# An antibody Fv against UPF0248 protein H5T46_05130

The target was UPF0248 protein H5T46_05130, or possibly one domain of it: MIKSKNPRDIINEIKWRGLSLEDCEIVYLHRGAPGDRKVVRATEVEKIEGGFMLIGGTMIPFHRILEIRFKGETVFERRRA

The starting Fv, with VH and VL each numbered sequentially: VH: QVQLVQSGAEVKKPGSSVKVSCKASGGTFDFDLVSWVRQAPGQGLEWMGWIEPDFGTTNYAQKFQGRVIITADESSNTAYMELNSLKSEDTAVYYCAKYNFPLDRSGGEEGGPTLDIWGQGTMVTVSS VL: DIVLTQTPLSLPVSLGDQASISCRSSQSVVSSSGNNFVHWYLQKPGQSPKLLIYKVSNRFSGVPDRFSGSGSGTDFTLKISRVEAEDLGVYFCSQLDTNLRSTFGAGTKLELK

Predicted complex (target, then binder):
């Protein structure tokens, strides 16, 4: 069971416990995409620094994360997401 | 489209504090960071810090560390900047600005966040 | 913190002139696919700054094509091919680092001779 509550700590927990990042999906706000959202696998996160993730050369702040799923189950969700 | 509306001008004595508000109107902060930037008369822009409104996480410019407190009230869509121990050098227009992502021609966000939505500015005058 | 140095600080022009403004950073700025997170703003008197160019060379919505940006690494340039009256004001370069901290250049005042 993932114990962490916020998005940054959840992703770091998956990494340090040696769980599969391929089983982790991150849903983030992305205006202009279908439904104003993008879904990526955690393996697509190139770098985590400060308050953001680097995905496909774009700086995505952690506060844009709407949902995180691990093995298909939601482990993080914003109340209004 | 969201607009940032700031509180009115203030005149303060040296050594006092000022608290400027920044309210999102016509929308919300939309999970984006809110920055504070000031400009002394005839001078350039000076970034002071940002806040992540949902989690309350802040990041301050080193120059203002220890004197600035940035807060947000998510329920009222309002961010605040408090500057303590005011000096005459703190006389400036104080802006709030929201990070946002520019859209490409296909409607997708690109390039990373920029400060593209700015409040109207709040003049703070510090004089004895 | 990253320091941005703009030159010139004042740029007197005639309408129709080409204008060029330089921004040099004290160290490399964050890059995305070879593009740095360097932005340009125009501030007219009594107004808030307005975004012109983001990520070095991309014109923001509604910005005329006479504005162009270029550069990489530590050296960045804004050019105006034919200055018009509405282009007068103060131009600022800015950058974002990996913690979303901003810094700004001191500004370049574009003004009539």
């Amino acid at each position: 069971m993932i114990k962490s509550k916020n998005p940054r700590d959840i992703i770091n927990e998956i990494k340090w416990r040696g769980l599969s990042l391929e089983d982790c999906e991150i849903v983030y706000l992305h205006r202009g995409a279908p439904g104003d959202r993008k879904v990526v696998r955690a393996t697509e996160v190139e770098k985590i620094e400060g308050g953001f993730m680097l995905i496909g050369g774009t700086m995505i702040p952690f506060h844009r994360i709407l949902e995180i799923r691990f093995k298909g189950e939601t482990v993080f969700e914003r109340r209004r997401a | 489209q969201v607009q940032l509306v700031q509180s009115g001008a203030e005149v303060k004595k040296p050594g006092s504090s000022v608290k400027v508000s920044c309210k999102a109107s016509g929308g919300t902060f939309d999970f984006d960071l809110v920055s504070w930037v000031r400009q002394a008369p005839g001078q350039g822009l000076e970034w002071m810090g940002w806040i992540e409104p949902d989690f309350g996480t802040t990041n301050y410019a080193q120059k203002f560390q220890g004197r600035v407190i940035i807060t947000a009230d998510e329920s009222s869509n309002t961010a605040y900047m408090e500057l303590n121990s005011l000096k005459s050098e703190d006389t400036a227009v104080y802006y709030c600005a929201k990070y946002n992502f520019p859209l490409d021609r296909s409607g997708g966000e690109e390039g990373g966040p920029t400060l593209d939505i700015w409040g109207q500015g709040t003049m703070v005058t510090v004089s004895s | 913190d990253i320091v941005l140095t703009q030159t010139p600080l004042s740029l007197p022009v005639s309408l129709g002139d080409q204008a060029s403004i330089s921004c040099r950073s004290s160290q490399s700025v964050v890059s995305s696919s070879g593009n740095n997170f360097v932005h340009w703003y125009l501030q007219k008197p009594g107004q808030s700054p307005k975004l012109l160019i983001y990520k070095v060379s991309n014109r923001f919505s509604g910005v005329p094509d006479r504005f162009s940006g270029s550069g990489s690494g530590t050296d960045f340039t804004l050019k105006i091919s034919r200055v018009e009256a509405e282009d007068l004001g103060v131009y600022f370069c800015s950058q974002l680092d990996t913690n979303l901290r901003s810094t700004f250049g001191a500004g370049t005042k574009l003004e009539l001779k």

All structures and effects below were computed, and none came from an experiment.

## CDR-H3 and the target's arginines

The first variant made the swaps VH N100D/F101G, and predicted binding stayed about the same. VH N100 had hydrogen-bonded to target R31, while VH F101 had lain against target T58, I60, P61 and R64. The aspartate found no steady partner, and the glycine only grazed R64. A new contact between VH P113 and target P61 may have offset some of this, though other contacts were lost too. The starting design remained the running best.

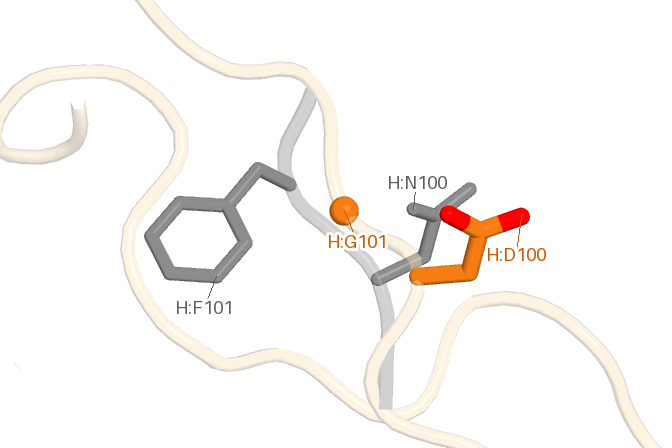
VH N100D/F101G, with the old binder laid onto the new pose and no target residue near enough to draw; close-ups show old side chains in gray, new ones in orange and target residues in blue. The close-ups each come from a single predicted structure, whose polar contacts are dashed; the text follows the consensus of the predictions, so the two can differ.

VH F101L/L103I was worth a look because it impaired predicted binding. The variant could not be placed on the target with confidence. Both swaps kept hydrophobic side chains but changed their shape, removing the ring at VH 101 and moving the branch point at VH 103, which had rested on target R31. Since glycine had been tolerated at 101, losing the ring was not a sufficient explanation.

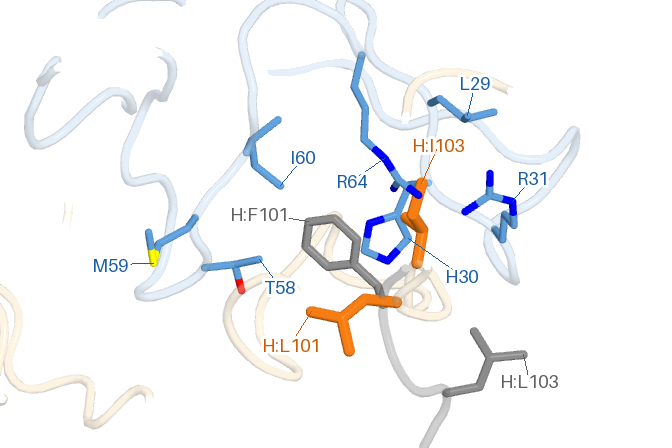
VH F101L/L103I laid onto the earlier pose, near target R31, T58, I60 and R64.

VH L33A/E109Q/P113S likely disfavored complex formation, and no reliable pose emerged. VH E109 had formed salt bridges with target R31 and R64, which neutral glutamine cannot do. Alanine also shortened the side chain touching target H63, and serine replaced a loop-stiffening proline. Any of these could have mattered.

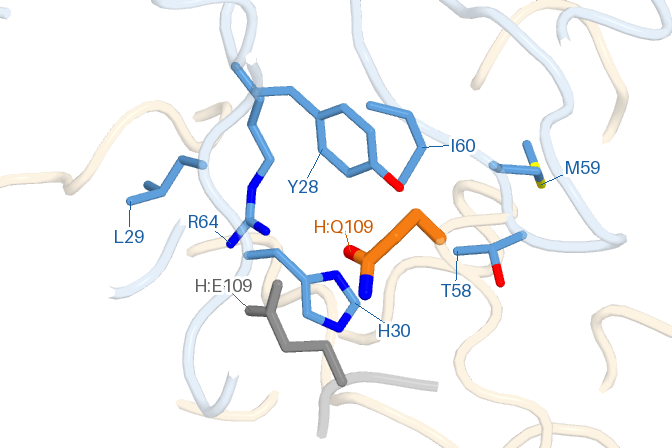
VH E109Q laid onto the earlier pose, near target H30, M59 and R64.

## CDR-H1 and the surface around target L66

The VH F31Y plus VL D97I variant's predicted affinity decreased, and its pose was uncertain. VH F31 had sat against target L66 and R78, while VL D97 had only brushed target F52. One swap added a hydroxyl to a ring and the other traded a charge for a branched hydrocarbon. The old contacts did not reveal which was responsible.

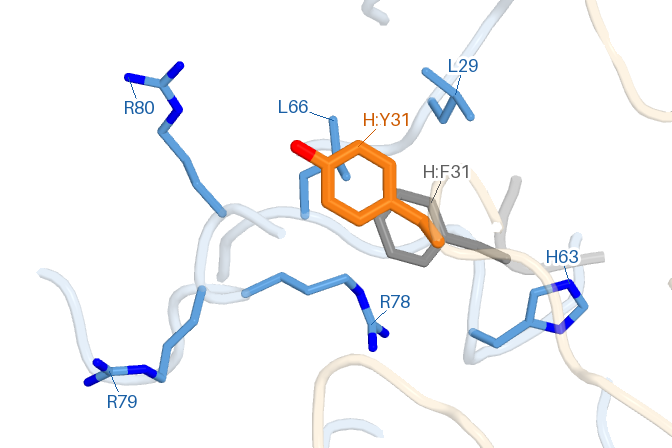
VH F31Y near target H63, L66, R78 and R80.

The next variant carried VH F31D/G111Q, and the predicted outcome was a decline. There was no dependable pose to inspect. Aspartate might seem a natural partner for target R78, but it offers little nonpolar surface to target L66. Glutamine also added bulk at VH 111, where a flexible glycine had skimmed target T58.

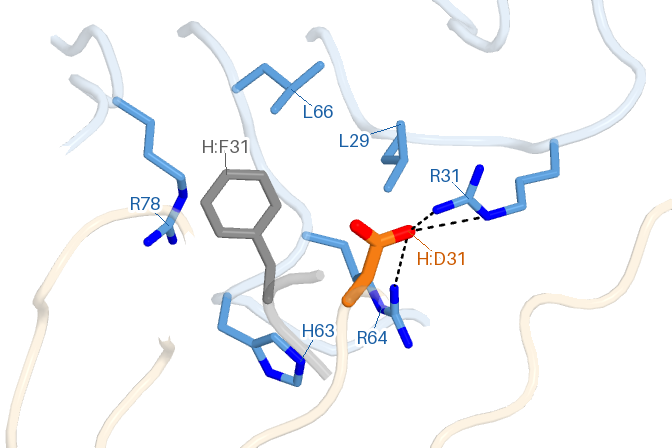
VH F31D near target R31, R64, L66 and R78.

Pairing VH F31D with VH L103Y also impaired predicted binding, again without a settled pose. Two losses sharing F31D suggested that a small charged group was a poor substitute for the ring. The evidence was indirect, however, since tyrosine might also have crowded target R31, where the leucine had rested.

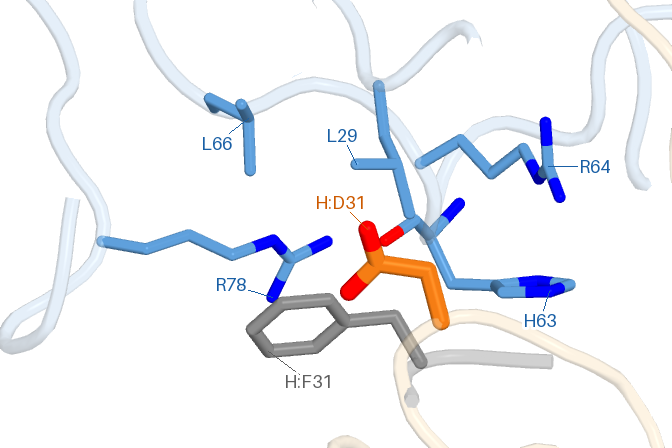
VH F31D laid onto the earlier pose, near target H63, L66 and R78.

VH D30T/F101I likely worked against complex formation, leaving the binding geometry unresolved. Threonine could not keep the salt bridge from VH D30 to target R31. Isoleucine put a branched side chain where a flat ring had met target P61 and its neighbors. The two effects could not be separated.

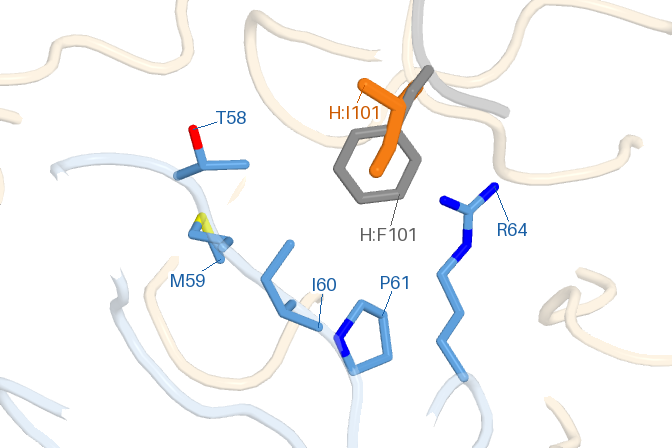
VH F101I laid onto the earlier pose, near target T58, I60, P61 and R64.

For VH L33Q/L103G, predicted affinity fell and no trustworthy pose was found. The two leucines had leaned on target H63 and R31, respectively. Glutamine made the first site polar and glycine emptied the second, plausibly weakening both patches. The running best was still the starting design.

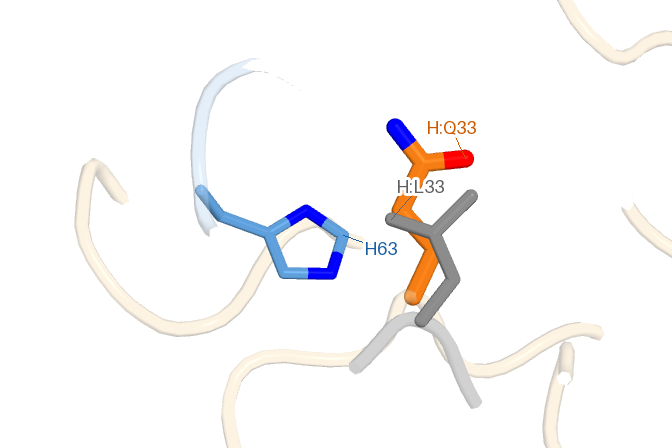
VH L33Q beside target H63.

## CDR-L3 and the patch around target F52

Another variant combined VH F55L with VL L100F, and the predicted result was an improvement. VL L100 had hardly reached target P61, whereas the phenylalanine nestled against target G51, F52, P61 and H63. A broad ring suits such a patch, since it can lie against aromatic rings, proline and the backbone exposed by glycine. Meanwhile, VH 55 moved from target R78 to F76, and VL S33 picked up target M59.

The new ring was an appealing explanation, but neither swap was tested alone. Both were carried forward in the new running best.

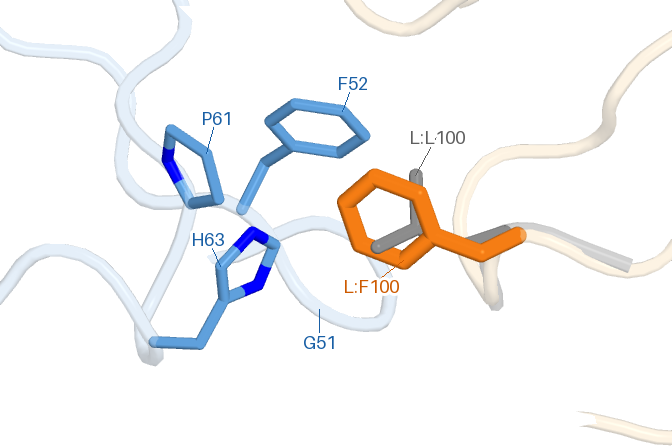
VL L100F with target G51, F52, P61 and H63, the old binder laid onto the new pose.

VH F101Q plus VL T98W was instructive because predicted binding hardly moved. Glutamine kept the contact with target R64 but gave up P61. Tryptophan, despite its size, kept target E49 and lost F52. The main-chain hydrogen bond from VL 98 to target G51 survived, which fits a bond that needs no particular side chain. Neither swap was kept.

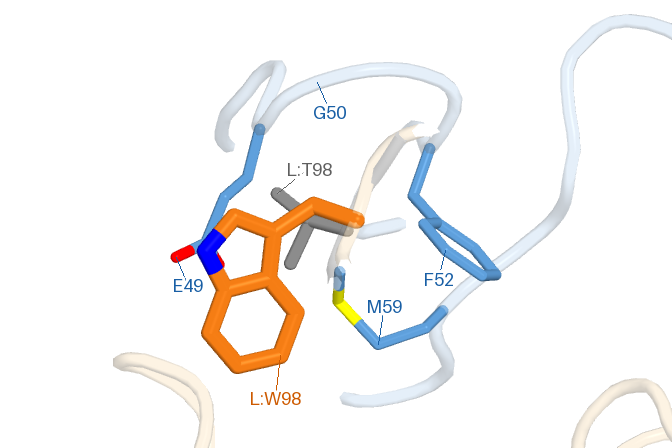
VL T98W near target E49, G50, F52 and M59.

VL T98N/N99Q likely disfavored the complex. Asparagine at VL 98 kept target F52 and the main-chain bond to G51, but exchanged E49 for G50. Glutamine at VL 99 made firmer contact with target G50 than its predecessor had. These modest shifts did not clearly explain the decline.

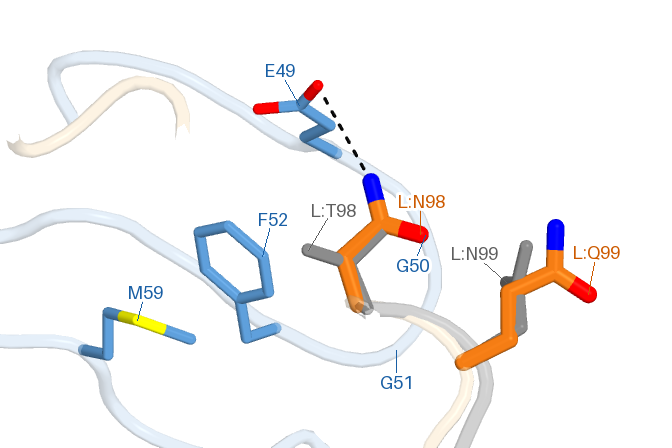
VL T98N/N99Q near target E49, G50, G51 and F52.

With VH G108N/P113A and VL N99G, predicted affinity decreased. The new VH N108 hydrogen-bonded to target H30, and VH E109 gained a salt bridge to target R31. However, VH A113 lost the proline's contact with target F52, VL G99 had no steady partner, and VH F101 slipped off target R64. The polar gains apparently did not repay the lost packing or any change in loop shape.

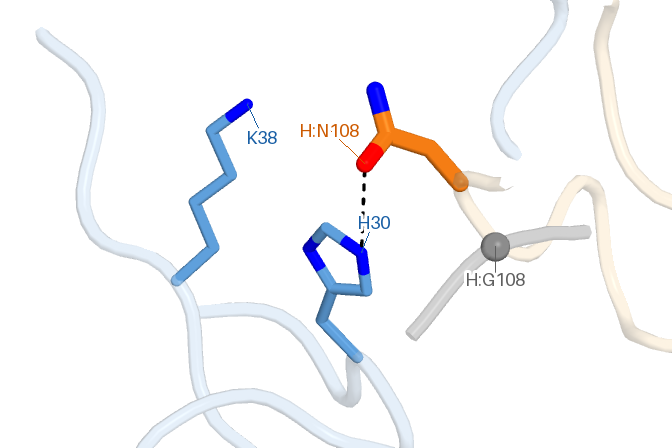
VH G108N near target H30 and K38.

Three swaps went in together, VL S31D/F37V/T98D, and predicted binding declined. Valine lost the contact that VL F37 had made with target F52. The aspartates replaced residues near target E49, and neither touched it afterward, consistent with repulsion between like charges. VL S32 also lost its backbone hydrogen bond to E49. The running best was unchanged.

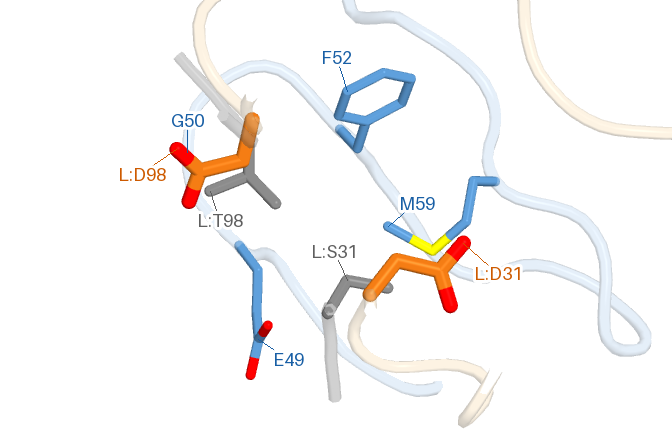
VL S31D/T98D near target E49, G50, F52 and M59.

## The loops facing target H63 and M59

VH F31Y/F101Y plus VL N36T was worth a look because it improved predicted binding. VH Y31 kept target L66 and R78, reached R80, and hydrogen-bonded to the backbone of R80 and A81. Its own backbone bonded to target H63. VH Y101 retained target P61 and R64 while adding packing and a hydrogen bond to H63. VL 36 had no steady contact before or after.

Tyrosine plausibly suited both sites by preserving the ring and adding a polar tip. F31Y had earlier lost alongside VL D97I, so that result may have reflected its partner or the different background. All three swaps joined the running best, with their individual shares unknown.

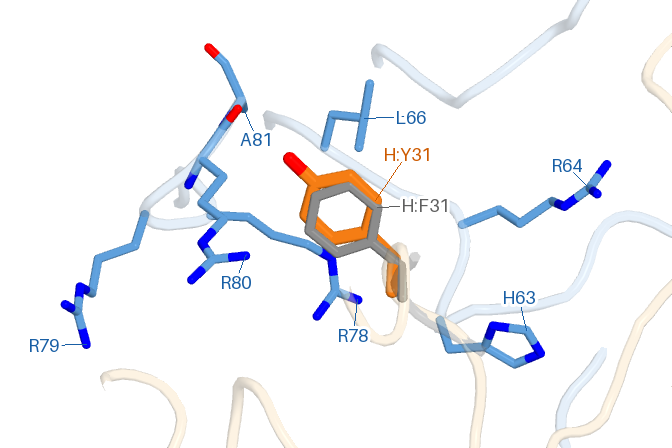
VH F31Y near target H63, L66, R78, R80 and A81.

VL S33A/L96I likely favored complex formation. VL 33 touched target M59 as either serine or alanine, and a methyl group may be the better neighbor for nonpolar methionine. VL 96 made no steady target contact in either form, so any effect there was probably indirect. The contacts left the gain largely unexplained, and both swaps were carried forward.

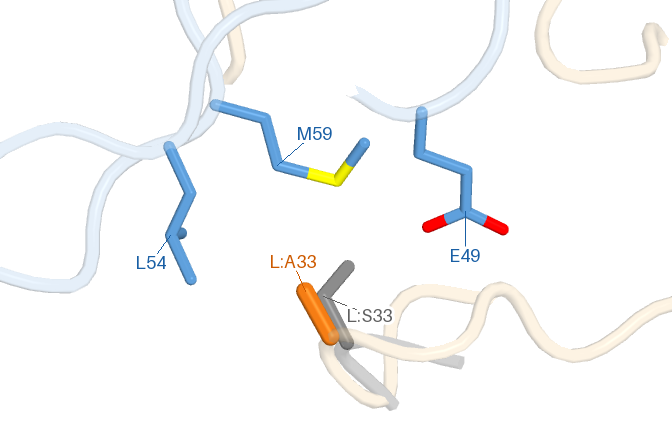
VL S33A near target E49, L54 and M59.

The VH R105S plus VL F37L variant's predicted affinity dropped. VH 105 lost its backbone hydrogen bond to target H30, perhaps through a loop shift, since serine has the same backbone atoms. Leucine at VL 37 lost touch with target F52, just as valine had, suggesting that this contact needed the ring's reach. The running best stood.

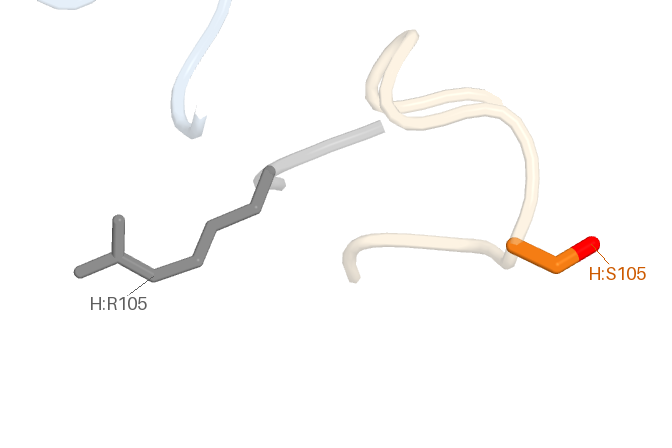
VH R105S, with the old binder laid onto the new pose and no target residue close enough to draw.

VH D32N/Y101H and VL T98Y were introduced together, and the predicted outcome was weaker binding. Asparagine reduced the salt bridge between VH 32 and target R64 to a hydrogen bond. Histidine at VH 101 touched target F52 and P61 but let go of H63 and R64. VL Y98 added target M59, while VL S31 and N35 lost it. A looser hold around target H63 and R64 was a plausible cause, and the swaps were dropped.

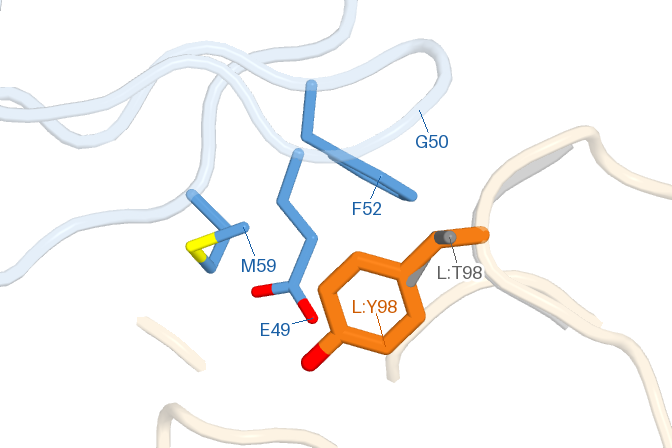
VL T98Y near target E49, G50, F52 and M59.

## What this target wants

The best design overall carried VH F31Y/F55L/F101Y and VL S33A/N36T/L96I/L100F. Its predicted binding was far better than the start's, and its modelled interface was confident.

Its sequence was: VH: QVQLVQSGAEVKKPGSSVKVSCKASGGTFDYDLVSWVRQAPGQGLEWMGWIEPDLGTTNYAQKFQGRVIITADESSNTAYMELNSLKSEDTAVYYCAKYNYPLDRSGGEEGGPTLDIWGQGTMVTVSS VL: DIVLTQTPLSLPVSLGDQASISCRSSQSVVSSAGNTFVHWYLQKPGQSPKLLIYKVSNRFSGVPDRFSGSGSGTDFTLKISRVEAEDLGVYFCSQIDTNFRSTFGAGTKLELK

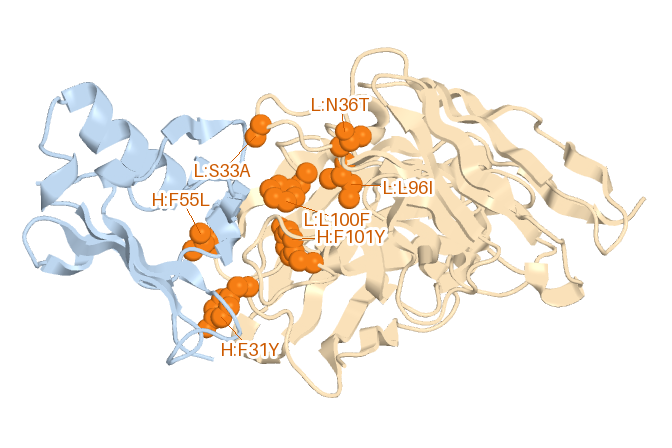
The final complex, with the target in pale blue, the binder in pale orange and side chains that differ from the start as orange spheres.

The predictions favored aromatic rings at the main packing sites. VL F37 and F100 met target F52, as did VH P113. VH Y101 covered target P61, H63 and R64, although position 101 had also tolerated glycine and glutamine in earlier backgrounds. VH Y31 lay on target L66 and R78, but its bonds to R80 and A81 were absent from the final model and should be treated as uncertain.

They also favored acids facing the target's arginines: VH D30 and D104 at R31, VH D32 and D104 at R64, and VH E52 and D54 at R78. Leucines at VH 33 and 55 met target H63 and F76. Small, uncharged residues at VL 31 to 33 suited target E49 and M59, while backbone hydrogen bonds tied VL T98 to target G51, VH R105 to target H30 and VH E109 to target M59.

The predictions argued against neutralizing the VH acids that met arginines, placing acids near target E49, shrinking the rings at VH 31 and VL 37, or replacing VH L33, L103 and P113. Every swap was tested in combination, so these remain inferred preferences.